# Fitting a nanobody to a strand surface of CD70

The binder covers a patch of β-strands and neighboring loops on the THD domain of human CD70. Isoleucine, methionine, leucine and proline side chains make much of this surface nonpolar, with charged and polar residues alongside them.

Target sequence: DVAELQLNHTGPQQDPRLYWQGGPALGRSFLHGPELDKGQLRIHRDGIYMVHIQVTLAICSSTTASRHHPTTLAVGICSPASRSISLLRLSFHQGCTIASQRLTPLARGDTLCTNLTGTLLPSRNTDETFFGVQWV

Starting nanobody: EVQLVESGGGLVQPGGSLTLSCAASGFTIEDYVMAWYRQAPGKKRELVAGINEDGRTYYMDSVKGRFTISRDNAKNSVYLQMNSLRAEDTAVYYCAAFQVNRFRLFSITKYWGQGTLVTVSS

Predicted complex (target, then binder):
């Protein structure tokens, strides 16, 4: 099981989620096993997974990633509620790009969500903003 | 030399209990995701339980409430307490260790034990 997703869009007002897209028609993105459900990644097989994400802010310098109001990136299991946990939580206070990865057990039916909280917008470039999982 | 060595397997009656142990050498488990897998004859190996470096656990549905994974970083060991054993639990149980390789993008270090047989039979 493996997925490599590119950014589709950000959420509407009051929704901090990033919405993802993938598949063979989109070139560099793909899914083999996991599925997208309304722009969120759903796991179909129990296992240990490597979860990885990179987000680059679109209009950003090191001074615009202010320490008073930092833009933050979070990845977690958002469904089902009984399994809801945070997996990664990161802040852009020293740069415009965050890349991170973690190994974690995931269960069939888990949905992974990604939140970008703050005033800055992510880059839509596929080599700057991407999200994926790899079954181990 | 890196090794994971399982012990504690054996023959047990249905409803019985066993504790499996996994002792690591050649590396420290502190920064590894540790897991127990099992493989019954003619079946694919499956994840039974996992425990990440901060102690959060995962269990397959069929063992929830019956099995408990734990880690003891000071003893460099991982355990699987198996209670209320059933015939379906008969398998070779493997200990495994996983860590993200920080020097190679998307690369994962994996270590496997040799396995210990658990037979649940009346």
């Amino acid at each position: 099981d493996v997925a490599e997703l590119q950014l589709n869009h950000t959420g509407p007002q009051q929704d901090p989620r990033l919405y993802w897209q993938g598949g063979p028609a989109l070139g560099r993105s793909f899914l083999h096993g996991p599925e997208l459900d309304k722009g969120q990644l759903r796991i179909h097989r129990d296992g240990i997974y490597m979860v990885h994400i990179q987000v680059t802010l679109a209009i950003c310098s090191s001074t615009t990633a202010s320490r008073h109001h930092p833009t933050t990136l979070a990845v977690g299991i958002c469904s089902p509620a009984s399994r809801s946990i945070s997996l990664l939580r990161l802040s852009f206070h020293q740069g415009c790009t965050i890349a991170s990865q973690r190994l974690t057990p995931l269960a069939r039916g888990d949905t992974l969500c990604t939140n970008l909280t703050g005033t800055l917008l992510p880059s839509r470039n596929t080599d700057e903003t991407f999200f994926g999982v790899q079954w181990v | 030399e890196v090794q994971l060595v399982e012990s504690g397997g054996g023959l047990v009656q249905p409803g019985g209990s066993l504790t499996l142990s996994c002792a690591a050498s050649g590396f420290t488990i502190e920064d590894y995701v540790m897991a127990w897998y099992r493989q019954a004859p003619g079946k694919k190996r499956e994840l039974v339980a996992g425990i990440n470096e901060d102690g959060r656990t995962y269990y397959m549905d069929s063992v929830k409430g019956r099995f408990t994974i734990s880690r003891d970083n000071a003893k460099n060991s991982v355990y699987l307490q198996m209670n209320s054993l059933r015939a379906e639990d008969t398998a070779v149980y493997y200990c495994a260790a996983f860590q993200v390789n920080r020097f190679r993008l998307f690369s994962i270090t994996k270590y496997w034990g040799q396995g210990t047989l658990v037979t649940v039979s009346s």

Numbering is sequential along each chain and follows no antibody scheme. All structures here are models, and every effect on binding is a computed estimate that no experiment has checked.

## CDR3 and CDR2 across the strands

Lys110Phe, in CDR3, is predicted to destabilize the complex severely. The lysine rests against target Val136, but the mutant cannot be placed reliably on CD70, so there are no new contacts to explain the loss. The starting design remains the current lead.

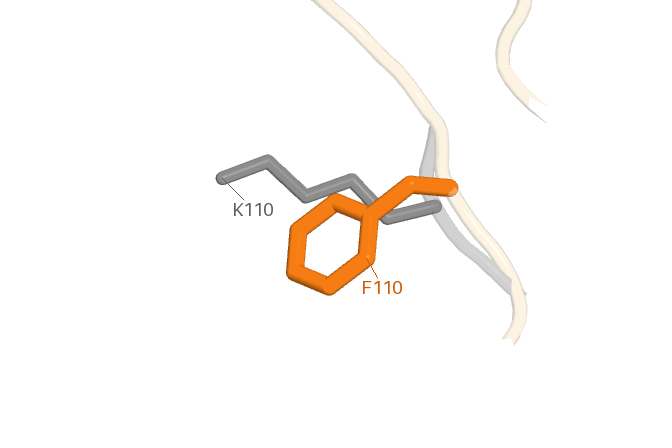
Lys110Phe, with the old binder overlaid on the new pose, shows the old side chain in gray and the new in orange; target residues, blue in close-ups, are too distant to appear. Each close-up shows one of several predicted models, with close polar atoms joined by dashes; some don't hold up in repeat predictions, and the text doesn't count them.

The next mutant combines Tyr58Phe in CDR2 with Val100Leu and Phe106Leu in CDR3. Predicted affinity is higher, and it becomes the current lead. Phe58 gives up a hydrogen bond to target Asp46 but still lies against Asp46, Pro105 and Ala107. Leu100 adds target Arg102 to valine's contacts with Met50, Gln101 and Leu103, while binder Leu106 keeps target Met50 and loses His52. Leucine's longer reach at 100 may help, but this comparison cannot separate the swaps.

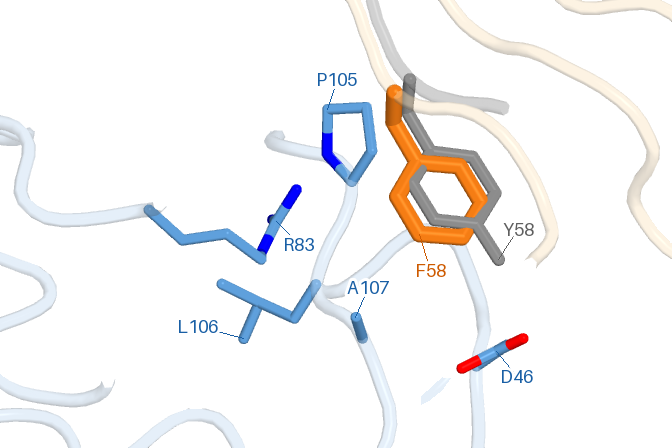
Tyr58Phe is shown with target Asp46, Pro105 and Ala107.

Reversing one swap, Phe58Tyr, leaves predicted affinity about the same, and Phe58 stays. The restored hydroxyl bonds to target Asp46 again. That bond apparently brings little net benefit, perhaps because both partners must shed water to form it.

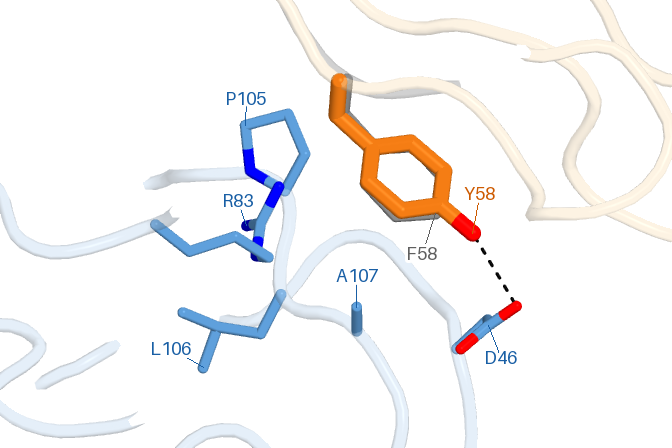
Phe58Tyr appears beside target Asp46, Pro105 and Ala107.

Glu53Tyr in CDR2, with Gln99Ile and Ile108Val in CDR3, scores level with the current lead and is not kept. Tyr53 loses glutamate's salt bridge to target Arg102, and position 99 only grazes target Leu103 with either side chain. Val108, though smaller, retains target Met50, Leu103 and Val136. The salt bridge seems dispensable, unless the swaps offset one another.

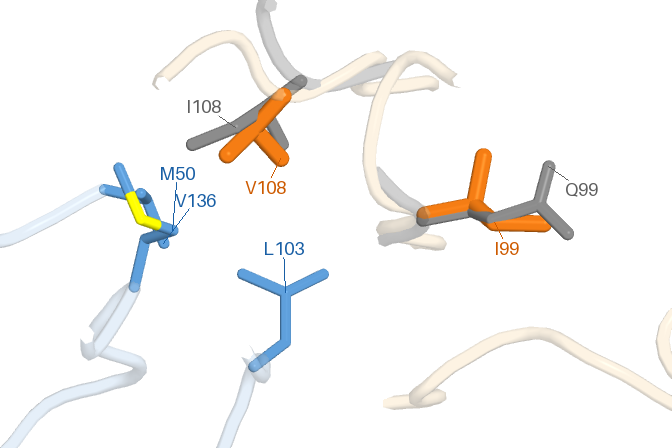
Ile108Val and Gln99Ile are drawn with target Met50, Leu103 and Val136.

## Around target Arg102 and Leu103

For Arg56Glu in CDR2, the predicted effect is neutral, so the current lead stands. Arginine touches target Ile85 and hydrogen-bonds to the Ser86 backbone, but sits near the like charge of target Arg102. Glutamate makes no lasting contact, and the salt bridges from binder Glu53 and Asp54 to Arg102 also disappear. Relief of repulsion may roughly balance these losses.

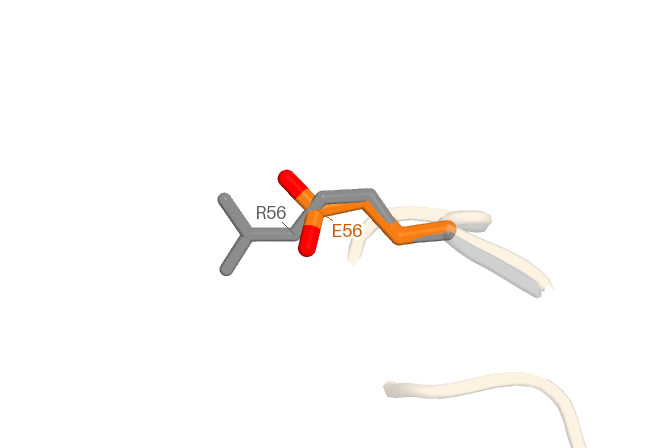
Arg56Glu is shown with the old binder overlaid on the new pose and no target residue near enough to draw.

Leu100Val, in CDR3, scores below the current lead and is dropped. Valine still meets target Met50, Gln101 and Leu103 but no longer reaches Arg102. This reversal isolates one of the three swaps adopted earlier and supports a contribution from Leu100, probably because the longer side chain covers the strand more fully.

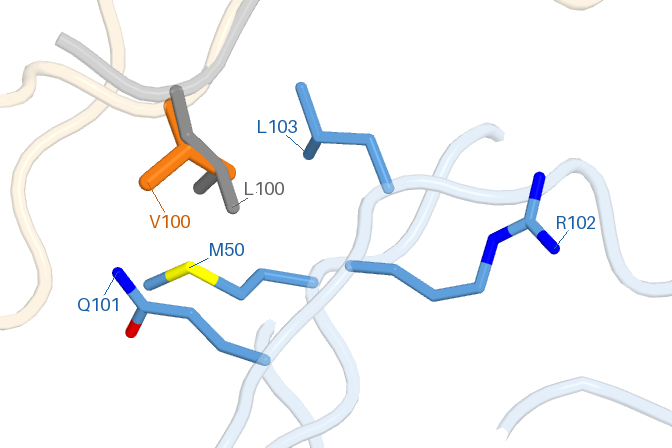
Leu100Val is shown against target Met50, Gln101, Arg102 and Leu103.

Asn52Phe, in CDR2, is predicted to stabilize the complex and is carried forward. Asparagine only skims target residues 102 to 105, whereas phenylalanine settles on Pro105, and aromatic rings often pair well with proline. Binder Phe58 also gains target Ile48, and the binder's Leu106 backbone bonds to target Gln101. The salt bridges to target Arg102 are lost, suggesting that the new contacts more than replace them.

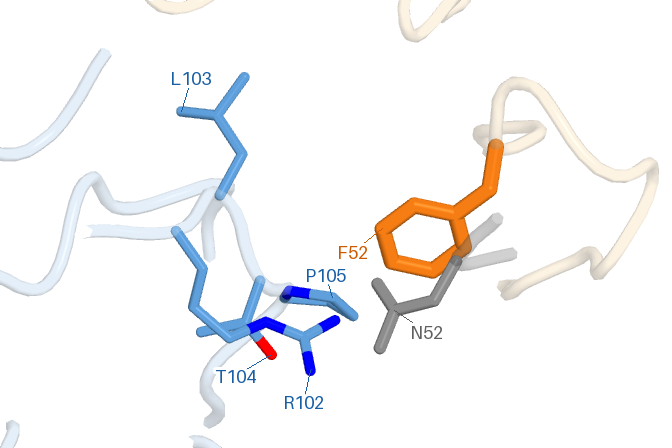
Asn52Phe appears alongside target Arg102, Leu103, Thr104 and Pro105.

With Leu100Thr, predicted affinity is lower, and leucine stays. Threonine keeps target Met50 and Leu103 but loses Gln101 and Arg102. Like valine, it is short and branches close to the backbone, a shape that seems to fit this site less well.

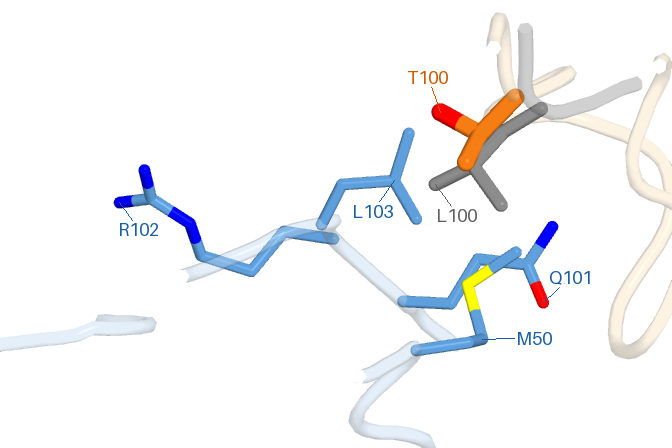
Leu100Thr is drawn with target Met50, Gln101, Arg102 and Leu103.

## CDR3 near target Met50

A mutant carrying Phe58Val in CDR2 and Leu106His and Lys110Leu in CDR3 scores about the same as the current lead, and none of its swaps is kept. Val58 preserves the contacts with target Ile48 and Pro105. His106 trades target Met50 for Phe130 while keeping His52, and Leu110 loses lysine's contact with target Val136. Compensation is possible, but lysine itself does not appear essential at 110.

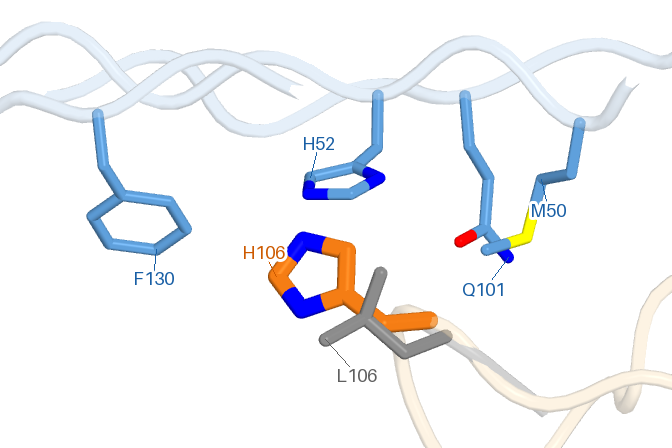
Leu106His is shown among target Met50, His52, Gln101 and Phe130.

The predicted effect of Leu100Met is negative, so the current lead is unchanged. Methionine touches the same target residues as leucine, so its partners alone do not explain the result. Its flexible chain may cost more to hold in place, and binder Leu106 also loses contact with target Met50.

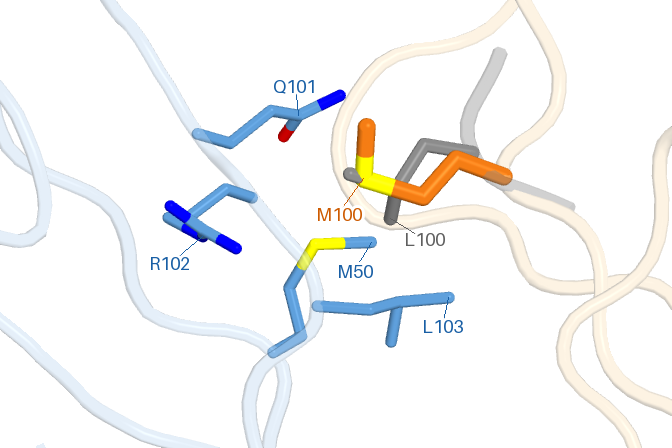
Leu100Met appears with target Met50, Gln101, Arg102 and Leu103.

Ser107Phe, further along CDR3, makes no appreciable difference to predicted affinity and is set aside. Serine brushes target Met50 and Gln101, and phenylalanine brushes only Gln101. Extra nonpolar bulk presumably offers little where it finds no surface to bury.

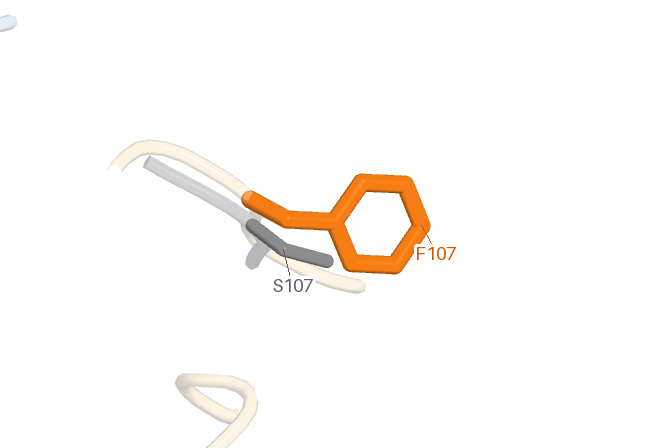
Ser107Phe is shown with no target residue within drawing distance.

## Target Ile48, Leu103 and Pro105

Val33Leu, in CDR1, scores above the current lead and replaces it. Both side chains rest on target Leu103, so no new partner accounts for the gain. Leucine's additional carbon may fill the space against this nonpolar patch more snugly.

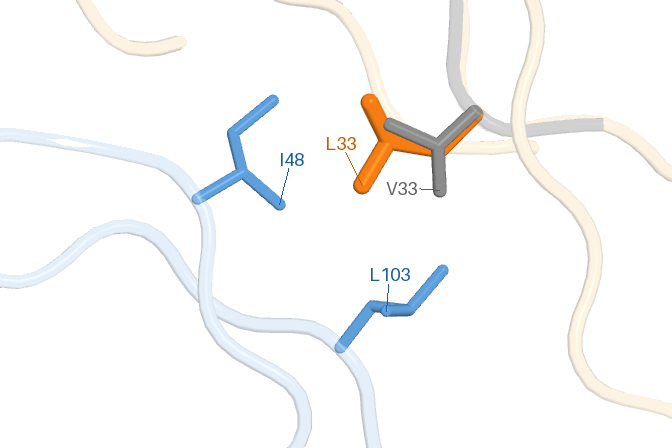
Val33Leu is drawn beside target Ile48 and Leu103.

Together, Arg56Glu in CDR2 and Asn101Asp and Ile108Val in CDR3 are predicted to stabilize the complex slightly, and all three are kept. Replacing Arg56 removes a positive charge near target Arg102, although neither new acidic residue holds a target contact. Val108 touches target Leu103 as well as isoleucine's partners, Met50 and Val136, and the binder's Leu106 backbone gains a hydrogen bond to target Gln134. Either charge or packing could explain the small gain, and no single swap can claim it.

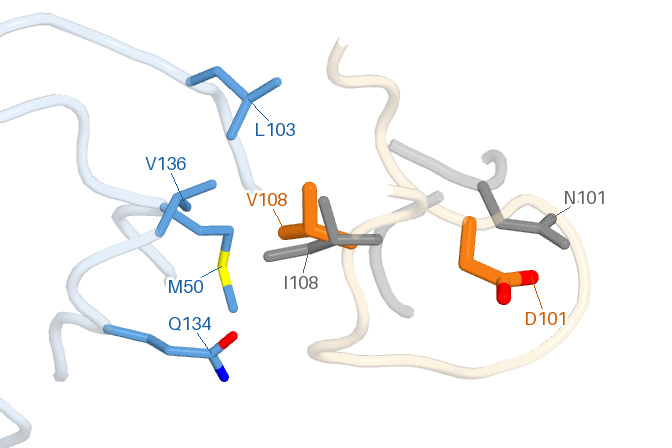
Ile108Val and Asn101Asp appear with target Met50, Leu103, Gln134 and Val136.

Gln99Tyr, in CDR3, has essentially no predicted effect and is not adopted. Like glutamine, and isoleucine earlier, tyrosine hardly reaches target Leu103. This position seems to lie outside the main packing surface.

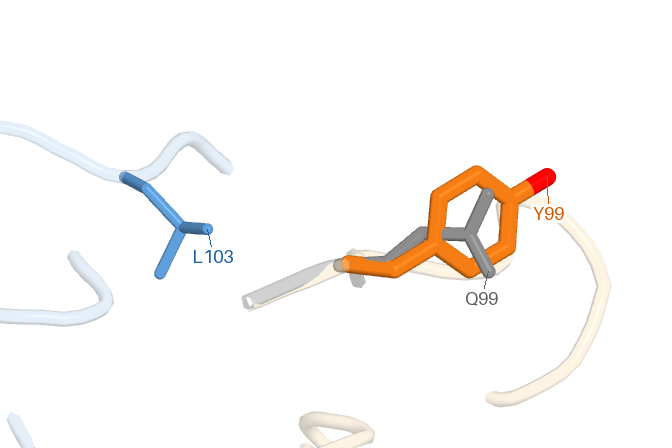
Gln99Tyr is shown with target Leu103.

Phe58Tyr, made this time in a CDR2 that carries Phe52 and Glu56, scores far below the current lead, and phenylalanine stays. Tyrosine keeps target Pro105 but loses Ile48 and makes no hydrogen bond to Asp46. The same swap is neutral in the earlier mutant, where that bond forms. The intervening changes may leave the hydroxyl without a partner and displace the ring, so a swap tolerated in one background can be costly in another.

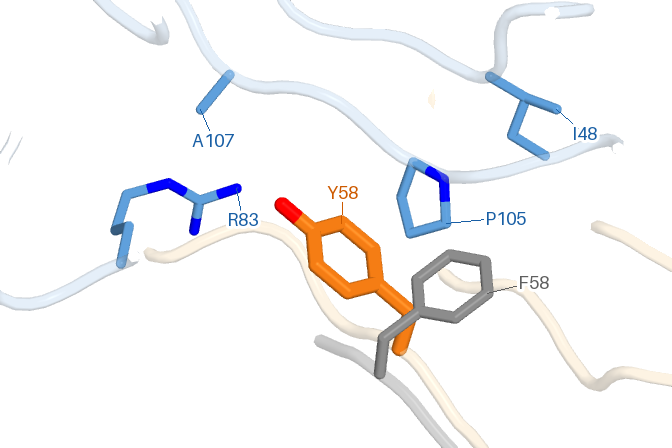
Phe58Tyr is drawn with target Ile48, Arg83, Pro105 and Ala107.

## The whole interface

The best design carries Val33Leu, Asn52Phe, Arg56Glu, Tyr58Phe, Val100Leu, Asn101Asp, Phe106Leu and Ile108Val. Its predicted affinity is far higher than that of the starting nanobody, and its interface is modeled with confidence.

Final nanobody: EVQLVESGGGLVQPGGSLTLSCAASGFTIEDYLMAWYRQAPGKKRELVAGIFEDGETFYMDSVKGRFTISRDNAKNSVYLQMNSLRAEDTAVYYCAAFQLDRFRLLSVTKYWGQGTLVTVSS

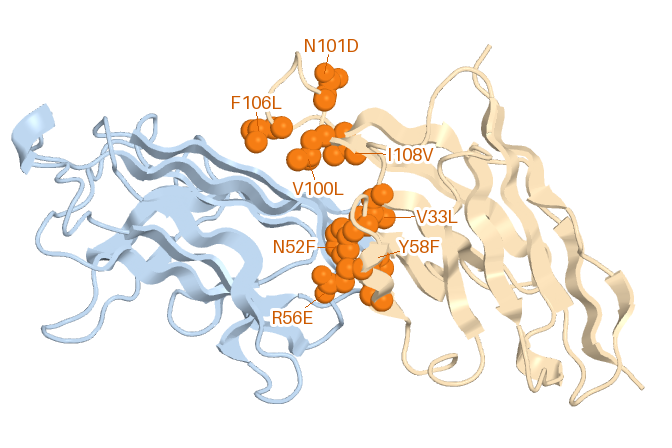
The whole complex has CD70 in pale blue and the nanobody in pale orange, with side chains that differ from the start as orange spheres.

The predictions favor a binder that covers target Ile48, Met50, Leu103, Pro105 and Val136 with well-fitted nonpolar side chains. Single swaps give the clearest support to leucine at binder position 33, phenylalanine at 52 against target Pro105, and leucine at 100 along target Gln101 to Leu103. Binder Phe58 spans target Ile48 and Pro105, while framework Leu47 and CDR3 Phe98, never varied, also lie on Ile48. Binder Leu106 and Val108 cover target Met50, though these positions appear more tolerant.

The predictions argue against valine, threonine or methionine at binder position 100, phenylalanine at 110, and tyrosine at 58 in the final background. They show little reward for enlarging binder residues 99 or 107, or for preserving salt bridges to target Arg102.